# Designing a minibinder against a Bacillaceae sigma factor

This site on an RNA polymerase sigma factor from Bacillaceae mixes hydrophobic and charged side chains across several helices and loops. A binder must cover the greasy patches while compensating any polar group it takes away from water.

Target sequence: MNSRYQVMVELYEGFLLYARNWSNEWNMSNQIGLSPSHILILELLENQSLRPSSLAACLHITTGGITGLTNKLVKDGLVDRKPLIEDRRAIGLYITSAGKAMLKKAREQKYQQMQKMFGVLTDSELIQLKQMILKLNRAD

Starting 93-residue minibinder: MLFFNPILIVRRLRKELKGEEGDKIYIKLVRILIDYLLYWFGEEEGIDLAIKELEKFKKTAKPEARKKAEKQIKKLEEMKKELEEAEKKEEES

Computed backbone of the complex, before any changes:
């Protein structure tokens, strides 16, 4: 058995299990009623309006998928769909004041969960993990 | 964020772990992937995305893995039907 290959498989499994633990913790603490994708959309819209196609690219899903996700945000009054000022043929997505308030609450919950999720690591271990992640994310 | 967007994980696994061995690893982890999709995108969109990714997997998967993916798709389709019935009843009430 190739030991390097086995370690890579174990790392993928570990990442997925850790992500599941994150989601379980989020669900146990979730008083916001929004999924991480909804919160990410609000973050992307905080200081800018965006077309649905731009959001789809950011989330790596189709524009049909973005329509579904944003329908909930519009229904809840957190996002508006309006023609873009500089291109009225295109529809833009805009965060509302209620959306900004909800984003503030989501950030507080996210910060608390980050402290819990990374709390088992020392500061030195956090720095090492950060460096490894940055190395993995280099495009070259 | 890399840890929290399951679509990137699913596509990376499919790209890097191909063939019979790749199929086995993918299907071994499939339940965790589905749970994470439902979490990340919510049940309505998460179910649709999970079915879509499993259908893509089936197109190139070996027979044993394809059969297991089909079983998961049937479970997801049943969950979707139940969710739609519950939402319809709630709106009518």
């Amino acid at each position: 058995m190739n030991s390097r290959y086995q370690v890579m498989v174990e790392l993928y499994e570990g990442f997925l299990l850790y992500a599941r633990n994150w989601s379980n913790e989020w669900n146990m603490s979730n008083q916001i009623g929004l999924s991480p994708s909804h919160i990410l959309i609000l973050e992307l819209l905080e200081n800018q309006s965006l077309r649905p196609s731009s959001l789809a690219a950011c989330l790596h899903i189709t524009t049909g998928g973005i329509t579904g996700l944003t329908n909930k945000l519009v229904k809840d009054g957190l996002v508006d769909r309006k023609p873009l000022i500089e291109d009225r043929r295109a529809i833009g997505l805009y965060i509302t004041s209620a959306g900004k308030a909800m984003l503030k609450k989501a950030r507080e919950q996210k910060y608390q969960q980050m402290q819990k999720m990374f709390g088992v690591l020392t500061d030195s271990e956090l720095i090492q993990l950060k460096q490894m992640i940055l190395k993995l994310n280099r495009a070259d | 964020m890399l840890f929290f967007n399951p679509i990137l994980i699913v596509r990376r696994l499919r790209k890097e772990l191909k063939g019979e061995e790749g199929d086995k690893i993918y299907i071994k982890l499939v339940r965790i992937l589905i749970d994470y999709l439902l979490y990340w995108f919510g049940e309505e969109e998460g179910i649709d995305l999970a079915i879509k990714e499993l259908e893509k997997f089936k197109k190139t998967a070996k027979p044993e893995a394809r059969k297991k993916a089909e079983k998961q798709i049937k479970k997801l389709e049943e969950m979707k039907k139940e969710l739609e019935e519950a939402e319809k009843k709630e709106e009518e009430s």

All structures here are computed, and every binding outcome is inferred from them rather than measured. Mutations always refer to the binder, and the starting design is the first running best.

1. Is the F41L candidate predicted to bind worse than the running best? Yes, it is. In the binder's second helix, F41 rests against target S37, I61 and L69, whereas the leucine variant cannot be placed reliably. Leucine is hydrophobic too, but may not fill this space as a flat ring does.

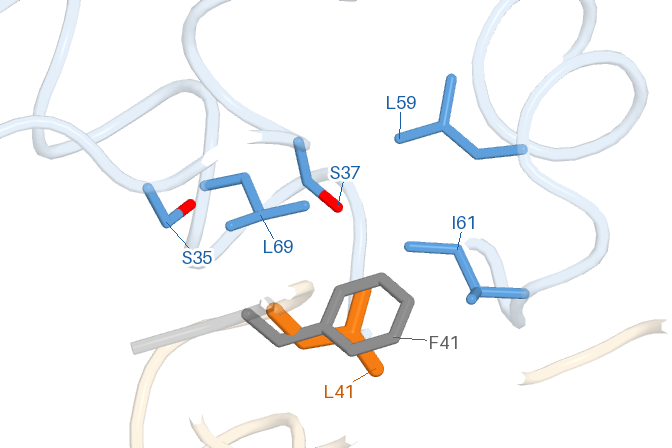
F41L near target S37, I61 and L69, with the old side chain gray, the new one orange and target residues blue. Each close-up shows one of several predicted models, with close polar atoms joined by dashes; the text counts only contacts that most of the models share.

2. Following N5Q, how does predicted binding compare with the running best? It is worse. Binder loop residue N5 hydrogen-bonds to the backbone of target L59, and with glutamine no dependable complex emerges. The amide survives, so the extra methylene may put it out of register.

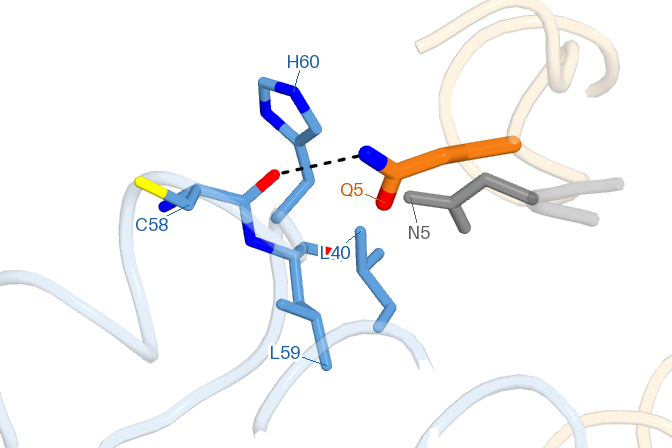
N5Q beside target C58, L59 and H60.

3. What would you expect D35E to do to binding strength? Probably nothing. In helix 2, binder D35 only grazes target R20, while the longer glutamate forms a salt bridge with it. The cost of desolvating and ordering the pair may cancel the gain, and D35 stays.

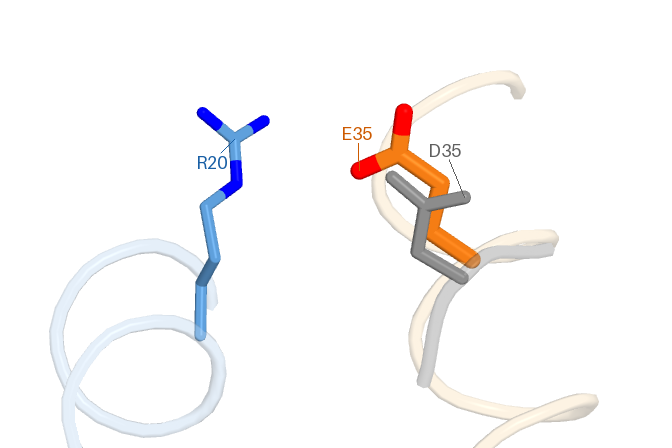
D35E beside target R20.

4. Does F3Y+E21K+L33M+F41L bind worse than the running best in the prediction? Yes, and its placement is uncertain. Beforehand, binder F3 and E21 have no stable target contact, and L33 touches target L16. F41L, already harmful alone, could account for the loss, but the other mutations cannot be judged separately.

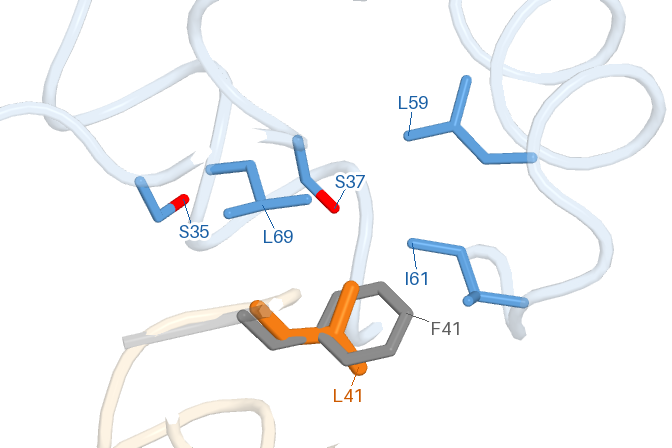
The F41L mutation of this candidate, with target S37, I61 and L69.

5. With W40F, how does modelled binding compare with the running best? It is comparable. Both helix 2 residues lie against target P36 and use their backbone to hydrogen-bond with target S35 and S37, and phenylalanine also packs against the latter. A smaller ring apparently supports the same arrangement, and W40 stays.

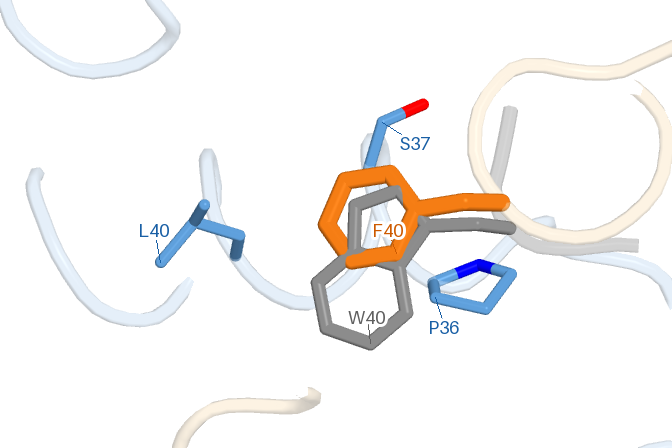
W40F beside target P36, S37 and L40.

6. What effect on binding would you predict for F41N? Probably a weakening. The ring's contacts with target S37, I61 and L69 give way to an unsettled binding mode. Since both leucine and polar asparagine fall short, this position seems to need a large hydrophobic face.

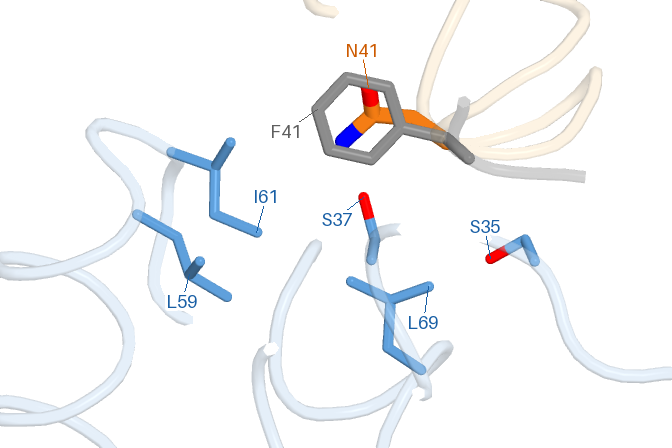
F41N near target S37, I61 and L69.

7. Is Y26F expected to bind worse than the running best? No, better, and it becomes the running best. Neither ring at this helix 2 position contacts the target consistently. Elsewhere, binder W40 gains packing against target S37, and binder E45 trades target G68 for G65. Removing the hydroxyl may adjust the binder's own packing, but the contacts offer no direct explanation.

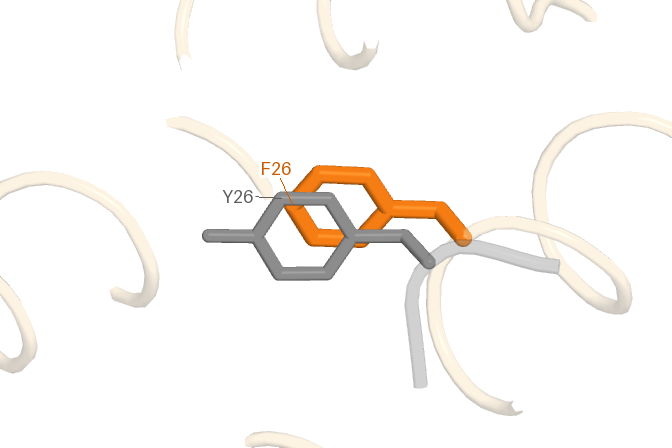
Y26F, with no target residue near enough to draw.

8. After F3T, how does computed binding compare with the running best? It is worse. Binder loop residue F3 has no lasting target contact, yet the threonine variant lacks a convincing docked position. The contacts do not explain this, though a small, branched side chain might change the loop's shape.

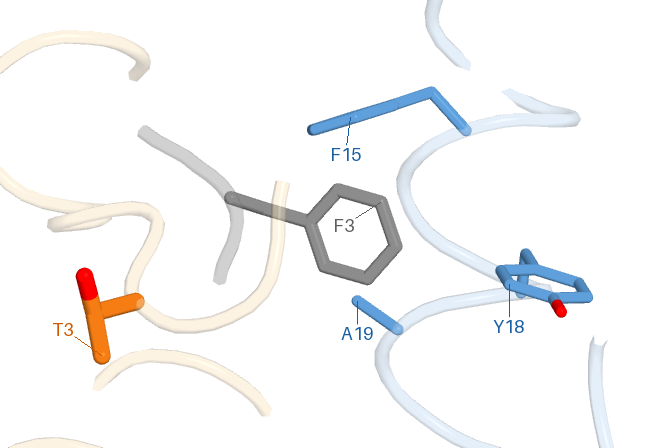
F3T laid onto the earlier design's pose, near target F15, Y18 and A19.

9. What should L2F+R12K+Y36F+Y39G do to predicted binding? Probably strengthen it. Binder F2 keeps leucine's contact with target W22 and adds K110 and M114. Binder K12 loses arginine's marginal contact with target Y12, while binder F36 covers target A19, R20 and S23 instead of L16 and A19. Binder G39 gives up tyrosine's hydrogen bond to target W22 and its broad packing, but bonds through its backbone to target N27. Binder F3 now reaches target W26, P36 and I39, perhaps using the vacated room. All four mutations carry forward, with none individually credited.

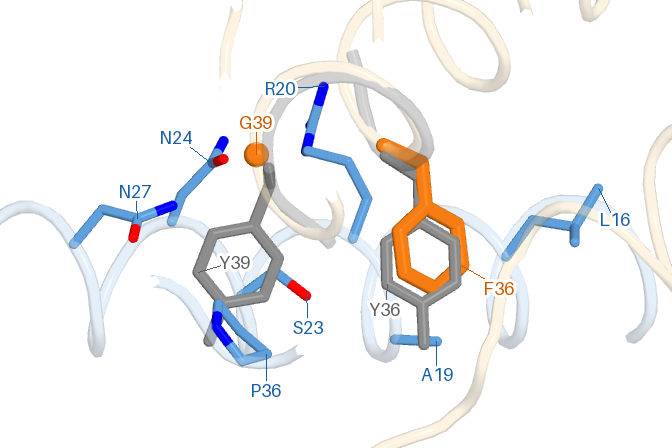
Y39G and Y36F among target A19, R20, S23, N27 and P36.

10. Is L29A modelled as a worse binder than the running best? Yes, it is. In helix 2, binder L29 lies against target E13 and L16, whereas alanine only brushes the latter. A methyl group seems too short to engage this patch and offers no polar interaction in exchange.

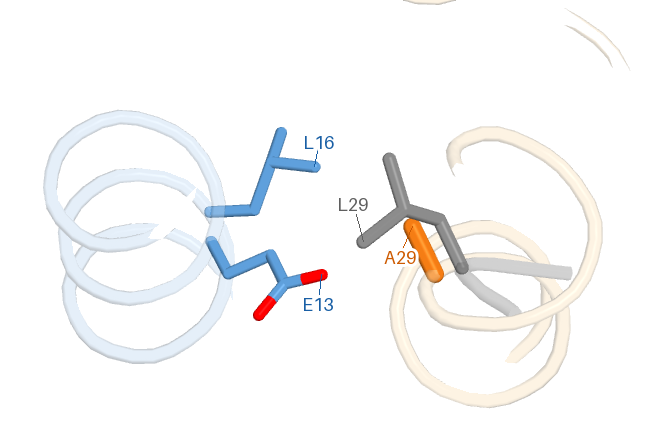
L29A beside target E13 and L16.

11. Following L8H, how does the candidate compare with the running best? Its predicted binding is worse. In helix 1, binder L8 leans on target H60, while the new histidine finds no steady partner. Binder I25 gains contacts with target Y5 and V9, apparently too little to replace that nonpolar packing.

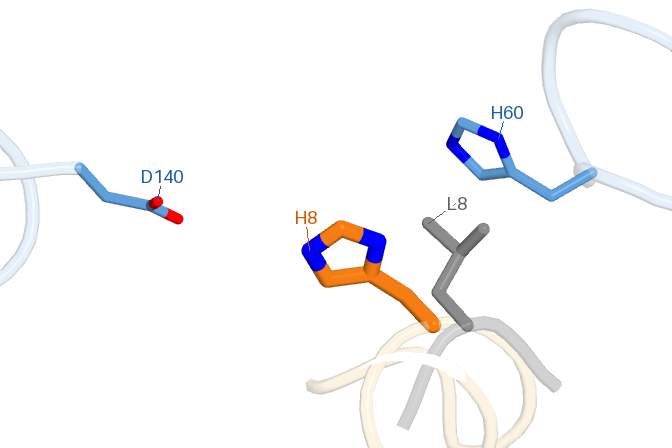
L8H near target H60 and D140.

12. How would you expect F4L+L13V+I32L+K52R to affect binding? Probably weaken it greatly. Binder F4 covers target F15 and A19, but leucine scarcely reaches F15. Binder L32 retains target L17 while losing L16 and R20, and binder F2 and F3 also shed contacts. Binder V13 and R52 gain packing against target Y12 and T62, respectively. The lost hydrophobic coverage plausibly outweighs these gains, though no single mutation can be blamed.

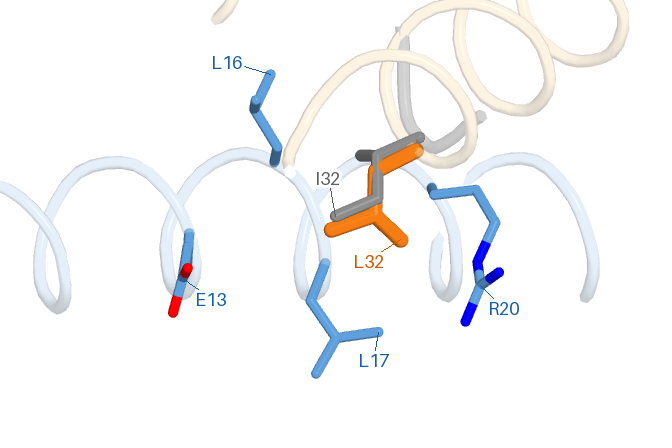
I32L among target E13, L16, L17 and R20.

13. Is L29N predicted to bind worse than the running best? No, far better, and it is carried forward. Asparagine gives up leucine's contact with target L16, but still packs against target E13 and now hydrogen-bonds to it. The pose shifts: binder P6, I9 and V10 gain target F15, while binder F2 loses target W22 and M114, and binder F3 loses target W26. An amide can donate a hydrogen bond to glutamate, as the side chains of leucine and alanine cannot, so the gain may reflect both that match and the repacking.

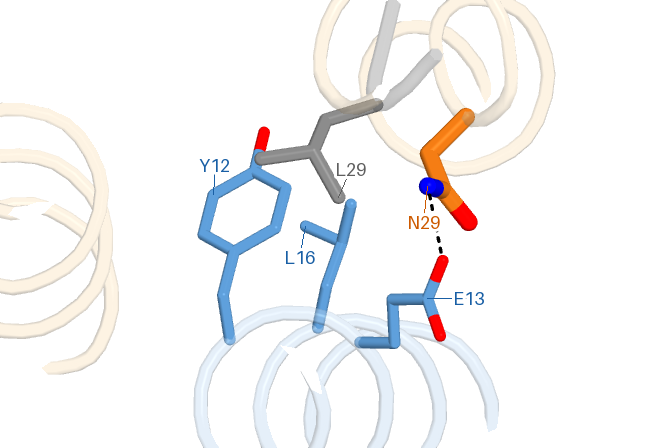
L29N beside target Y12, E13 and L16.

14. With L17E+K28M+I32L+K52G, how does computed binding compare with the running best? It is far worse. Binder E17 keeps target Y12 but loses Y5 and V9, and binder M28 cannot make lysine's salt bridge to target E13. Binder L32 retains isoleucine's partners, while G52 loses only a faint contact with target T62. Charge beside a greasy patch, the missing ion pair and a helix-loosening glycine could each contribute.

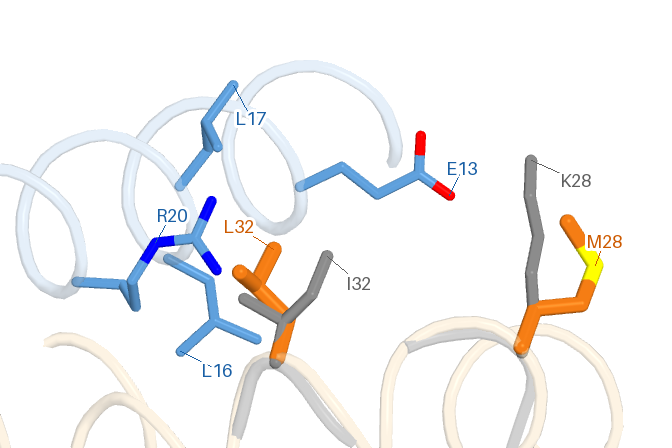
I32L and K28M near target E13, L16, L17 and R20.

15. What would you expect of binding after W40L? It probably weakens. In the shifted pose, binder W40 spans target W22, S23 and P36. Leucine packs against only P36 of these, although its backbone bonds to target S35 and S37. An aliphatic side chain seems a poor substitute for a ring here.

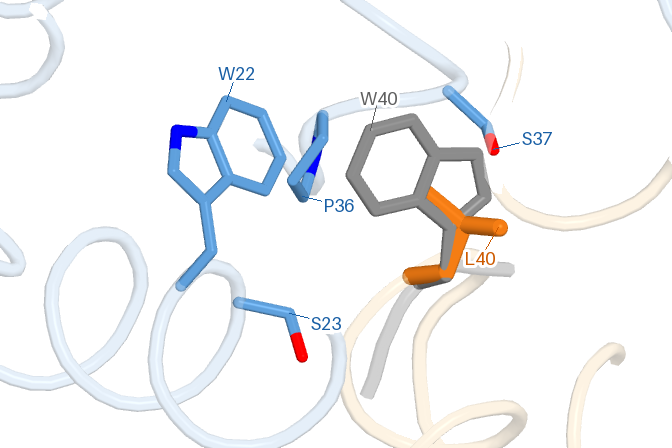
W40L beside target W22, S23, P36 and S37.

16. Is R14E+I32A+W40Y+E90T expected to bind worse than the running best? No, about the same, so it is not adopted. Binder position 14 still touches target Y12, and binder position 90 still has no stable contact. Binder A32 keeps only target L16, and binder Y40 packs against target P36 and S37, losing W22 and S23. A salt bridge between binder D35 and target R20 disappears as one forms between binder K12 and target D140, so gains and losses may balance.

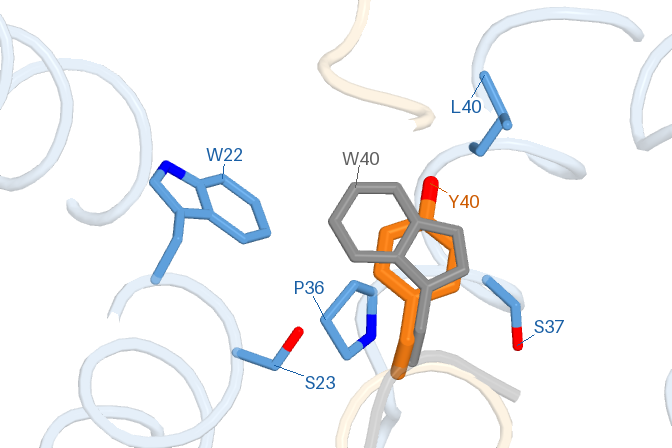
W40Y among target W22, S23, P36 and S37.

The best design overall is candidate 13, which carries L2F+R12K+Y26F+L29N+Y36F+Y39G and is predicted to bind far better than the start.

Its sequence: MFFFNPILIVRKLRKELKGEEGDKIFIKNVRILIDFLLGWFGEEEGIDLAIKELEKFKKTAKPEARKKAEKQIKKLEEMKKELEEAEKKEEES

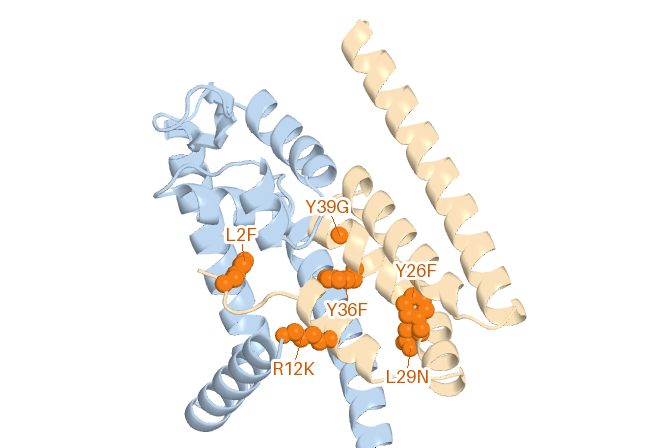
The final complex, with the target pale blue, the binder pale orange and side chains that differ from the start as orange spheres.

Against this target, the predictions favor broad hydrophobic coverage with well-placed polar partners. Nonpolar binder residues F4, P6, I9, V10 and L13 surround target F15, binder L17 covers target Y5, V9 and Y12, and binder L8 meets target H60. Target E13 is best served by the amide of binder N29, with the positive charge of binder K28 alongside. Near target P36, S37 and I61, the predictions prefer an aromatic ring at binder position 40 and phenylalanine at 41. They also favor binder F26 and, as a group, F2, K12, F36 and G39.

In the binder, they argue against removing the rings at 3, 40 or 41, lengthening N5, and placing histidine at 8 or alanine at 29. Shrinking F4, charging L17, neutralizing K28 and putting leucine at 32 also look risky, though that evidence comes only from combined mutations.